# Tuning a nanobody against a bleomycin resistance protein

The target is a bleomycin resistance protein from Pseudomonadota: MEWAALVPELICSDLAESVCFYRDVLGFRIRFERPEDGFAYLEIGRAQLMLEQYSRDAWLIGLLERPFGRGINLQIEVDSLDPILDRIRNAGVALFVEPRTSWYRQDDIEHGQIEMLVQDPDGYLLRLVEILPERPVSG

The starting binder is a nanobody: QLQLVESGGGLVQAGGSMRLSCAASGSIIGYTMGWHRQAPGKQRELVAAIKNRRTNYDDSVKGRFTISRDNTKNTVYLQMNSLKVEDTAVYYCARRRFQGGGVESYWGQGTQVTVSS

A model of the two together, with the target as the first chain:
């Protein structure tokens, strides 16, 4: 698996809690981790992100208040939303936006996706997307 | 570069069945795989598409054609039953990816399907 050229790093209030959420609820896998440095590198499909435990030495440009990551959402393409949605509901996590399907016409073909939005334990907004097979424009 | 090679086409009588195969030189996991066809004098049209376990079909083939895939062989199939003369076309395999409003496409060279009455 290749390394992504852009990899977000999310400062976490509780790294262990965040790792459990991304791994066990969303289905990320740990590519590697440095627990002694409060760091984990995660991936799902081709998406990659880093989680780092908050510390006074973190590269912060201001006071960090919940929800974290205000003004950003991370779009993450996954193979299927259904198992993730089941785990989100079983974990009692509320969705920011419930699953919705959108279709975009290009000539005589429509391209579709299902998306849902969820916040991680610190409030970082994630936009999970399942791309659907295209369909003929209904005729 | 990714290569897609179709096989299984030929001549078949109306009401008959045929199975097309498309072997990819690389992974098909996570991509939309599809069959398109082009009859003489017509534009190429989408016949069937599959991504993961979801499928879509053109109305003219629904219930008669089935798209499927084998991820371990990087191969996609089109089972065509109850063939009609109007199914006569060159059938193209495609691997496509829709992202950010853009579409990346790779095409095979096509295989001729001819349905005789």
């Amino acid at each position: 698996m290749e390394w992504a050229a852009l990899v977000p790093e999310l400062i976490c209030s509780d790294l262990a809690e965040s790792v459990c959420f991304y791994r066990d609820v969303l289905g990320f896998r740990i590519r590697f981790e440095r627990p002694e440095d409060g760091f984990a590198y995660l991936e799902i499909g081709r998406a990659q992100l880093m989680l780092e435990q908050y510390s006074r030495d973190a590269w912060l440009i201001g006071l960090l208040e919940r929800p974290f990551g205000r003004g950003i959402n991370l779009q993450i393409e996954v193979d299927s939303l259904d198992p993730i949605l089941d785990r989100i509901r079983n974990a009692g996590v509320a969705l920011f936006v419930e699953p919705r399907t959108s279709w975009y016409r290009q000539d005589d073909i429509e391209h579709g996706q299902i998306e849902m939005l969820v916040q991680d334990p610190d409030g970082y907004l994630l936009r999970l997307v399942e791309i659907l097979p295209e369909r003929p424009v209904s005729g | 570069q990714l290569q897609l090679v179709e096989s299984g086409g030929g001549l078949v009588q109306a009401g008959g069945s045929m199975r097309l195969s498309c072997a990819a030189s690389g992974s098909i996991i996570g991509y939309t795989m599809g069959w398109h066809r082009q009859a003489p004098g017509k534009q190429r049209e989408l016949v069937a598409a599959i991504k993961n376990r979801r499928t879509n079909y053109d109305d003219s083939v629904k219930g008669r054609f089935t798209i499927s895939r084998d991820n371990t062989k990087n191969t996609v199939y089109l089972q065509m039953n109850s063939l009609k003369v109007e199914d006569t076309a060159v059938y193209y395999c495609a691997r496509r990816r829709f992202q950010g409003g853009g579409v990346e496409s790779y095409w095979g060279q096509g295989t001729q399907v001819t349905v005789s009455s």

The site spans several target strands and loops, notably the stretch from Glu130 to Pro136, where two glutamates flank the nonpolar Ile131, Leu132 and Pro133. The nanobody meets this stretch mainly with its second binding loop, CDR2, while CDR3 also reaches target Tyr104, His111 and Glu77. Numbering is sequential along each chain and follows no antibody scheme.

All structures here are models, and every effect on binding is a computed estimate that no experiment has checked. Each step is compared with the baseline, the best design so far.

## 1. Asn56Asp and Tyr57Leu

In CDR2, Asn56 hydrogen-bonds to the backbone of target Pro133 and rests against Arg135, while its neighbour Tyr57 grazes target Pro136. What do Asn56Asp and Tyr57Leu do to predicted affinity?

They lower it sharply, leaving no reliable model of the complex. Aspartate cannot donate a hydrogen bond as asparagine does, which may matter, but this step cannot separate the two substitutions.

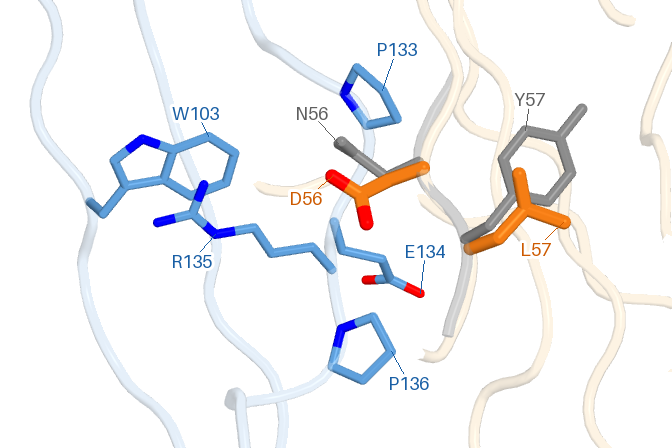
Asn56Asp and Tyr57Leu, with old side chains in gray, new ones in orange and target residues, including Pro133, Arg135 and Pro136, in blue. Dashes in these pictures mark polar contacts in a single prediction; the text follows the consensus of the predictions, so the two can differ.

## 2. Arg53Gly

Arg53, also in CDR2, has no consistent partner on the target. What happens to binding when the nanobody carries Arg53Gly?

It is predicted to stay level, so the baseline stands. Glycine finds no partner either, and the long side chain appears dispensable.

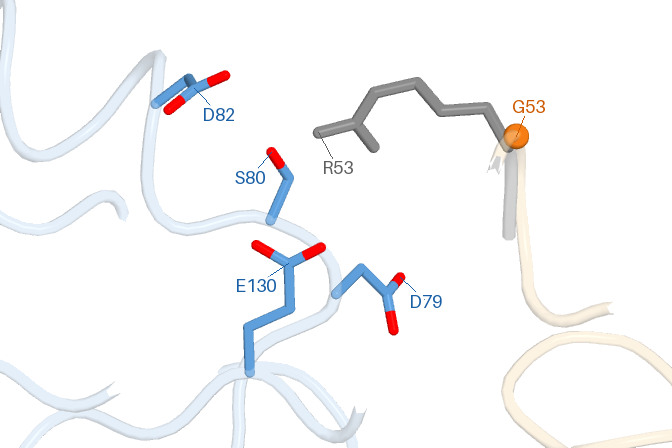
Arg53Gly with target Asp79, Ser80, Asp82 and Glu130.

## 3. Arg54His

CDR2's Arg54 forms a salt bridge with target Glu130 and lies against Leu132 and Pro133. Does the Arg54His variant still hold onto the target as well?

No, its modelled hold is weaker. Histidine keeps the packing but only hydrogen-bonds to Glu130, which now pairs with binder Arg53. A short, mostly neutral ring is probably a poor replacement for a positive charge here, even with a neighbour stepping in.

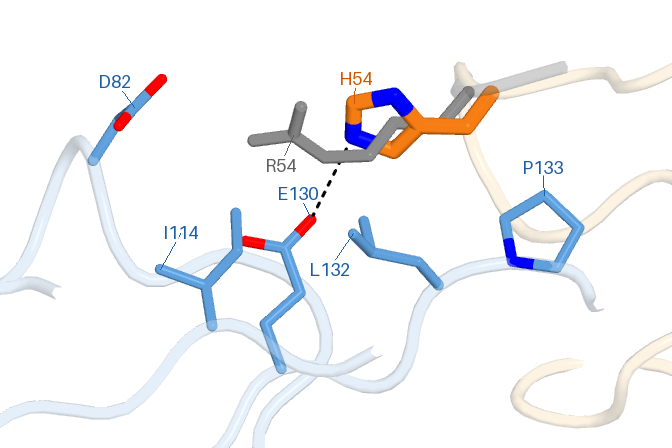
Arg54His with target Glu130, Leu132 and Pro133.

## 4. Asn56Arg

Asn56Arg replaces the small amide that bonds to the backbone of target Pro133. Is complex formation favoured or disfavoured?

It is strongly disfavoured in the prediction, and no dependable bound arrangement emerges. The long arginine probably cannot reproduce asparagine's close fit to the backbone.

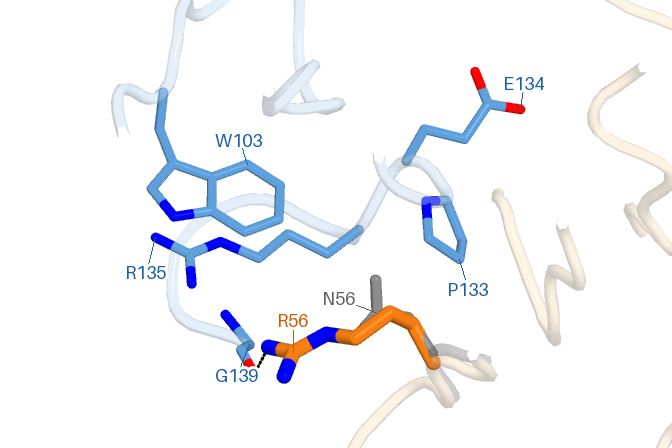
Arg replacing binder Asn56, with target Trp103, Pro133, Glu134 and Arg135.

## 5. Tyr31Ile

Tyr31 in CDR1 only brushes target Arg46. What does Tyr31Ile do to affinity?

It lowers the computed affinity, and tyrosine stays. Isoleucine makes no lasting contact, though losing so faint a touch hardly explains the result.

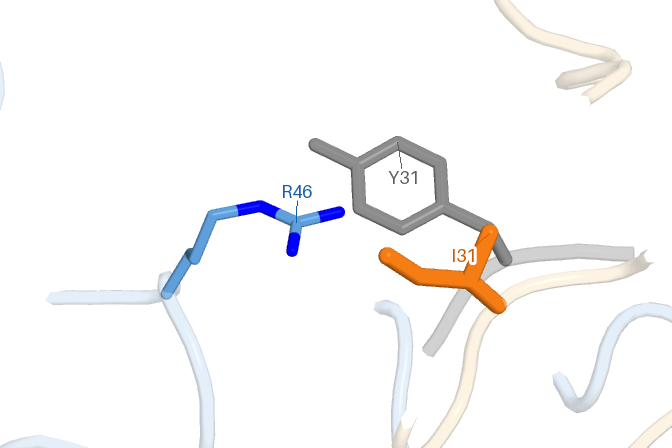
Tyr31Ile with target Arg46.

## 6. Arg97Thr

CDR3's Arg97 forms a salt bridge with target Glu77 but also presses against the like-charged target Arg46. How does binding respond to Arg97Thr?

It is expected to stay about level, and the baseline keeps arginine. Threonine engages neither residue, so the lost attraction and the relieved repulsion may cancel.

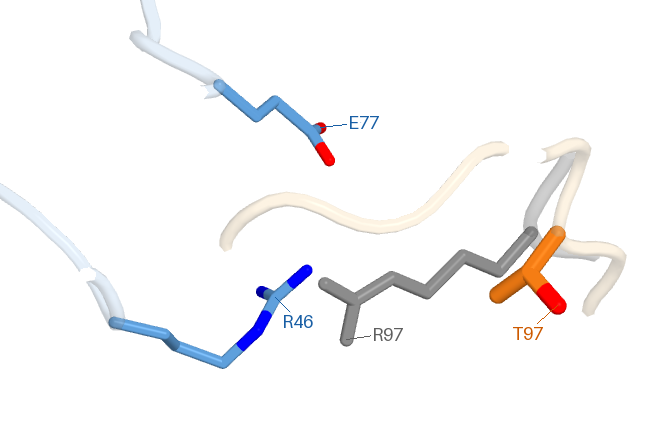
Arg97Thr with target Arg46 and Glu77.

## 7. Tyr57Leu and Arg96Lys

Binder Tyr57 skims target Pro136, while Arg96 in CDR3 lies against target Glu134 and forms a salt bridge with it. Does a variant with Tyr57Leu and Arg96Lys hold on as well as before?

Yes, about as well in the model, though it is not adopted. Lysine preserves both interactions with Glu134, and leucine has no stable contact. Since Tyr57Leu is tolerated here, Asn56Asp becomes the likelier cause of the loss in step 1.

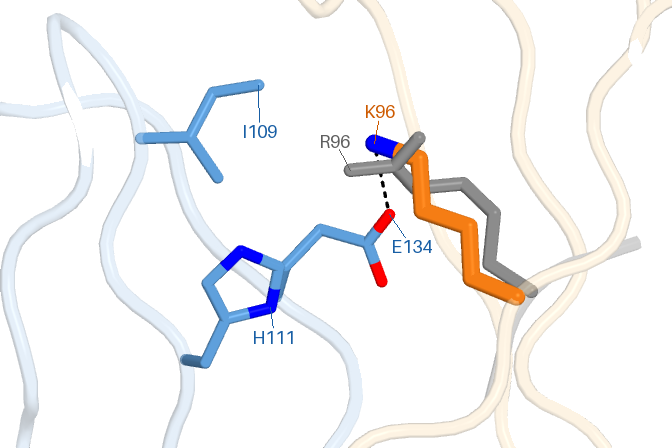
Arg96Lys with target Ile109, His111 and Glu134.

## 8. Asn56Tyr

Asn56Tyr puts an aromatic ring where the binder's amide meets target Pro133 and Arg135. Does this favour or disfavour the complex?

The prediction heavily disfavours it and gives no trustworthy placement of the binder. Acidic, basic and aromatic replacements have now all fared badly, suggesting that asparagine's particular size and hydrogen bonding are what count.

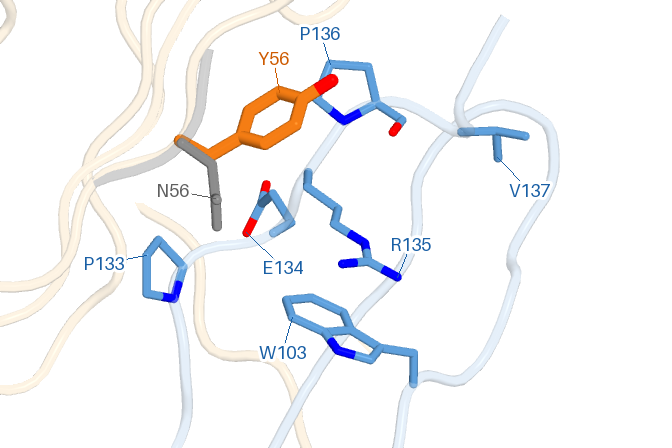
Asn56Tyr laid onto the baseline's pose, with target Trp103, Pro133 and Arg135.

## 9. Thr55Asn and Tyr57Asn

In CDR2, Thr55 lightly touches target Pro133, as Tyr57 does target Pro136. What do Thr55Asn and Tyr57Asn do to affinity?

Together they reduce predicted affinity. Both asparagines keep the same glancing contacts, which leaves the drop unexplained. Changing both neighbours of binder Asn56 might disturb the local backbone.

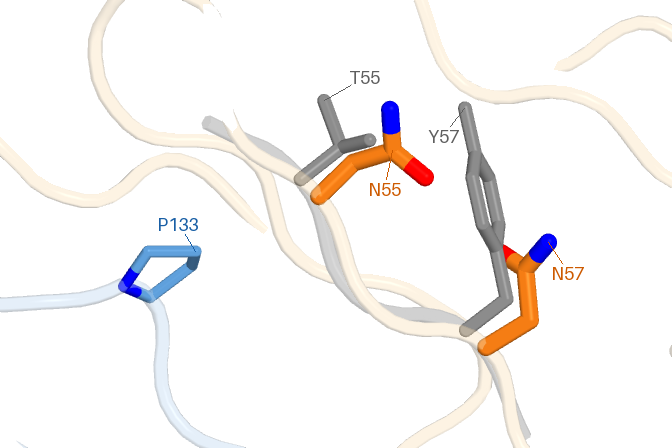
Thr55Asn and Tyr57Asn with target Pro133.

## 10. Arg53His and Val103Asn

Binder Arg53 has no regular contact, whereas Val103 in CDR3 sits against target His111. What happens to binding with Arg53His and Val103Asn?

It is predicted to deteriorate. Asn103 trades the His111 packing for a hydrogen bond to target Gln106, His53 grazes target Ser80, Asp82 and Glu130, and binder Arg54 gains a salt bridge to Asp82. The new polar contacts may not repay the lost nonpolar one, although neither substitution is tested alone.

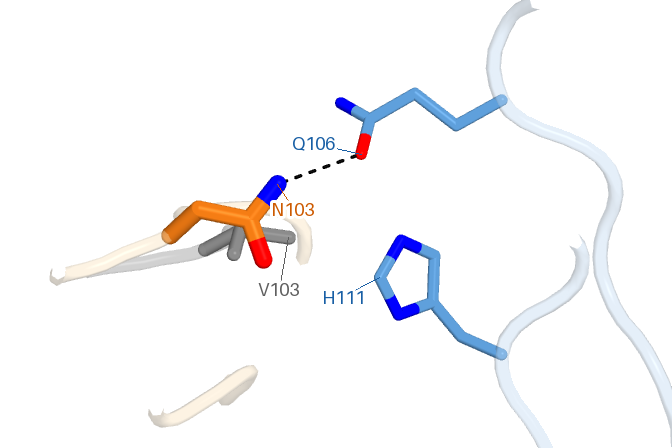
Val103Asn with target Gln106 and His111.

## 11. Arg53Thr

The baseline is still the starting design, with its Arg53 unengaged. Does the Arg53Thr variant hold the target as well?

Yes, the predicted hold is much the same, and the baseline is unchanged. Threonine also stays clear of the target, supporting the idea that this side chain contributes little.

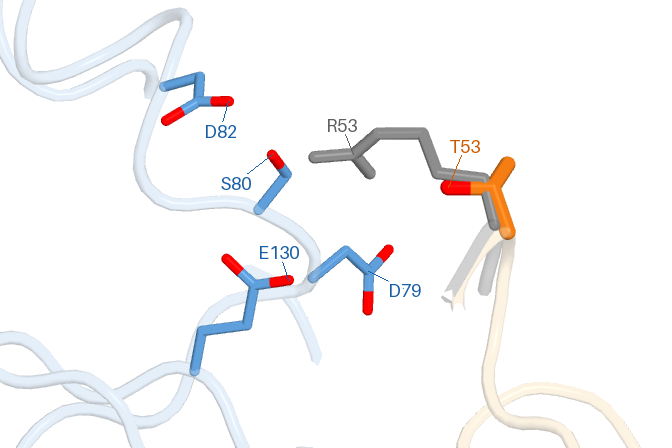
Arg53Thr with target Asp79, Ser80, Asp82 and Glu130.

## 12. Thr32Ser and Arg54Lys

CDR1's Thr32 leans on target Pro133, and binder Arg54 pairs with target Glu130 while covering Leu132 and Pro133. Is complex formation favoured or disfavoured by Thr32Ser with Arg54Lys?

It is favoured in the model, and both enter the new baseline. Ser32 hydrogen-bonds to target Glu134, while Lys54 keeps the salt bridge and the Pro133 contact but leaves Leu132. Binder Asp58 and Arg96 lose their packing against target Pro136 and Glu134, respectively. These mixed changes do not reveal which substitution helps.

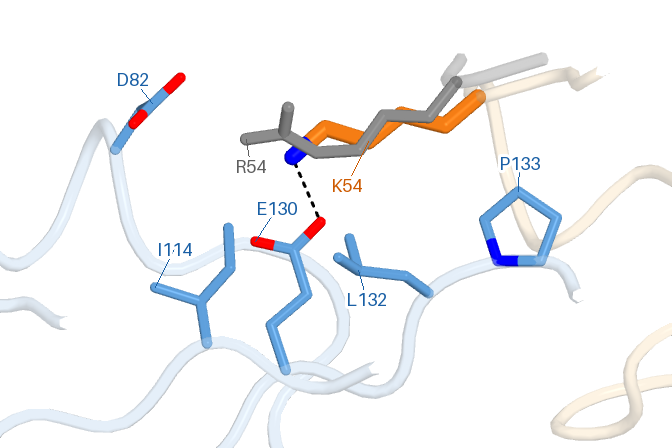
Arg54Lys with target Glu130, Leu132 and Pro133.

## 13. Ser32Asp and Lys54Pro

Binder Ser32 and Lys54 now engage target Glu134 and Glu130, respectively. What do Ser32Asp and Lys54Pro do to affinity?

Predicted affinity falls steeply, with no convincing bound structure. Either could be responsible: aspartate brings a negative charge toward Glu134, while proline removes the charge that paired with Glu130 and constrains the backbone.

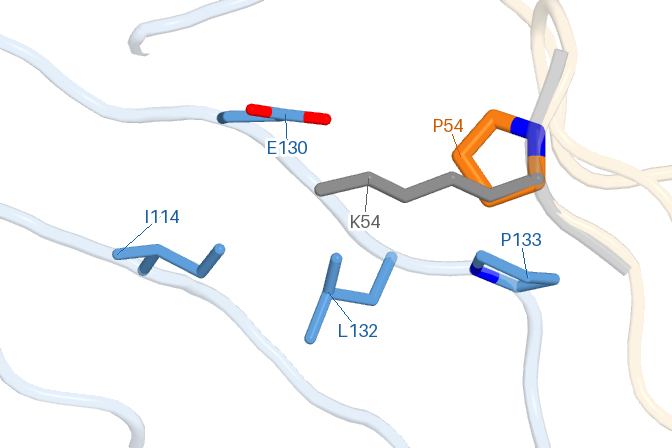
Lys54Pro laid onto the baseline's pose, with target Glu130, Leu132 and Pro133.

## 14. Ser32Ile and Tyr57Phe

Binder Ser32 hydrogen-bonds to target Glu134, and Tyr57 just reaches target Pro136. What becomes of binding with Ser32Ile and Tyr57Phe?

It stays level in the prediction, and neither is kept. Ile32 nestles against target Ile131 and Glu134, Phe57 retains the light touch, and binder Arg96 regains its packing with Glu134. Added packing may be making up for the missing hydrogen bond.

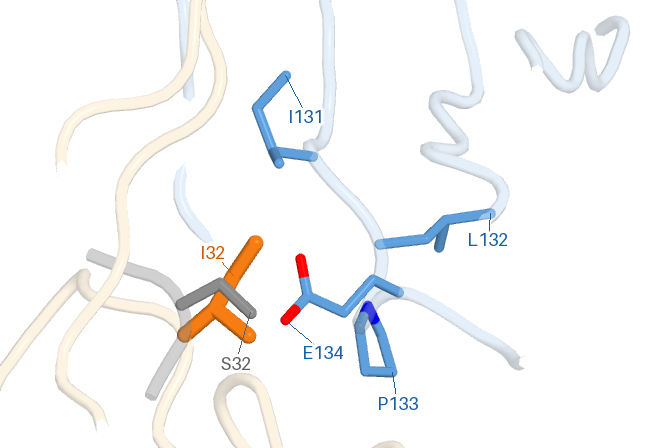
Ser32Ile with target Ile131, Pro133 and Glu134.

## 15. Gln99Thr

Gln99 in CDR3 makes only marginal contact with target Gln75. Does the Gln99Thr variant hold on as well as the baseline?

Yes, its computed hold is similar, so glutamine remains. Threonine loses the contact, which was probably worth little.

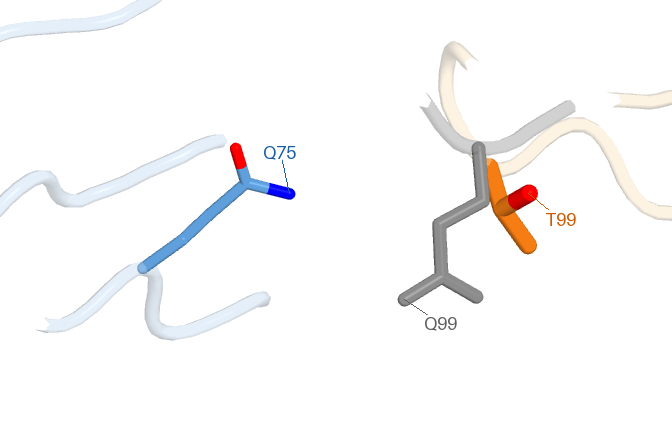
Gln99Thr with target Gln75.

## 16. Lys54Arg

Binder Lys54 pairs with target Glu130 and touches Pro133. Lys54Arg restores the original residue, leaving Thr32Ser as the only change from the start. Is the complex favoured or disfavoured?

Neither, according to the model, and lysine stays. Arginine keeps both contacts and recovers target Leu132, while binder Phe98 picks up target Gly112. Either positive residue seems to serve, which points to Thr32Ser as the source of the gain in step 12.

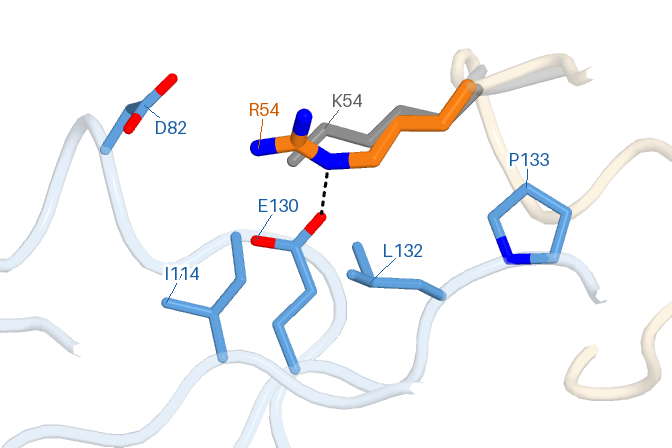
Lys54Arg with target Glu130, Leu132 and Pro133.

## 17. Arg96Thr

In the baseline, binder Arg96 forms a salt bridge with target Glu134. What does Arg96Thr do to affinity?

It raises predicted affinity and joins the baseline. Threonine hydrogen-bonds to Glu134, and binder Phe98 gains contact with target Gly112. A compact polar group may fit beside this glutamate more easily than a long arginine or lysine. The Gly112 contact alone is an unlikely explanation, since it appears in step 16 without a gain.

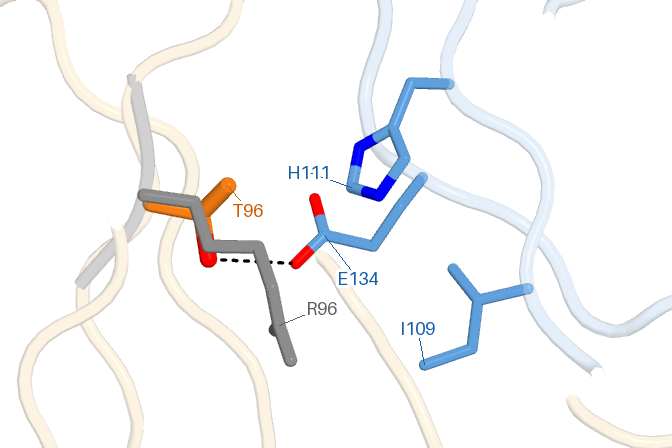
Arg96Thr with target Ile109, His111 and Glu134.

## 18. Lys51Met

CDR2's Lys51 lies across target Ile131 and Pro133. What happens to binding when the nanobody carries Lys51Met?

It is predicted to improve, and the substitution is kept. Methionine holds both contacts and adds target Leu132, while binder Phe98 reaches target Gln113. A flexible, uncharged side chain probably suits this nonpolar patch because it covers the surface without the cost of partly burying a charge.

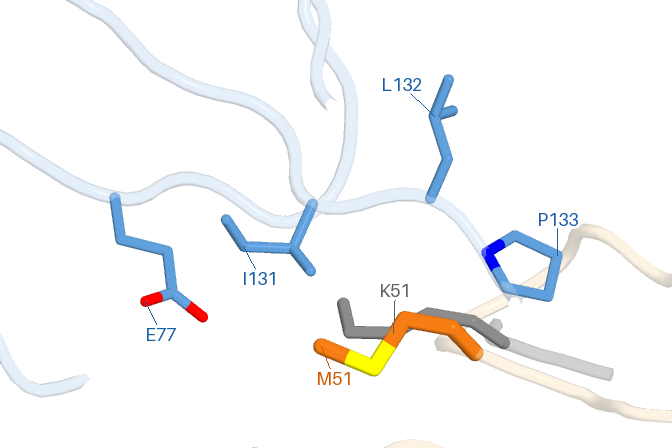
Lys51Met with target Ile131, Leu132 and Pro133.

## The resulting design

The best design carries Thr32Ser, Lys51Met, Arg54Lys and Arg96Thr, and is predicted to bind far better than the start, with a confidently modelled interface.

Its sequence is: QLQLVESGGGLVQAGGSMRLSCAASGSIIGYSMGWHRQAPGKQRELVAAIMNRKTNYDDSVKGRFTISRDNTKNTVYLQMNSLKVEDTAVYYCARTRFQGGGVESYWGQGTQVTVSS

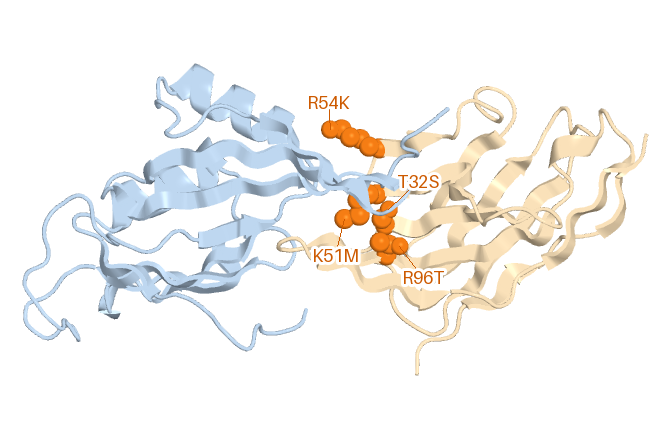
The whole final complex, with the target in pale blue, the binder in pale orange and side chains that differ from the start as orange spheres.

## What this target wants from a binder

The predictions favour a close chemical match to the target stretch from Glu130 to Pro136. That means asparagine at binder position 56, which in the final model hydrogen-bonds to the backbone of target Pro133 and Glu134. It also means methionine at 51 over the nonpolar patch, and lysine or arginine at 54 opposite target Glu130. Around target Glu134, the small hydroxyl side chains of binder Ser32 and Thr96 do well, although isoleucine at 32 is tolerated alongside Tyr57Phe.

Nonpolar binder residues fill out the modelled interface. Framework Leu46 and Ala49 meet target Glu134, Phe98 sits against target Tyr104 and His111 through Gln113, and Val103 also touches His111. Of these, only Val103 is varied, and only in a pair. Binder positions 53, 97 and 99 accept threonine with little predicted effect.

The predictions argue against replacing binder Asn56, removing the positive charge at 54 or exchanging Tyr31 for isoleucine. They also disfavour the pairs Ser32Asp with Lys54Pro, Thr55Asn with Tyr57Asn, and Arg53His with Val103Asn. Charge is best judged site by site: the models prefer a positive partner for target Glu130, but a small neutral hydrogen-bond donor for Glu134.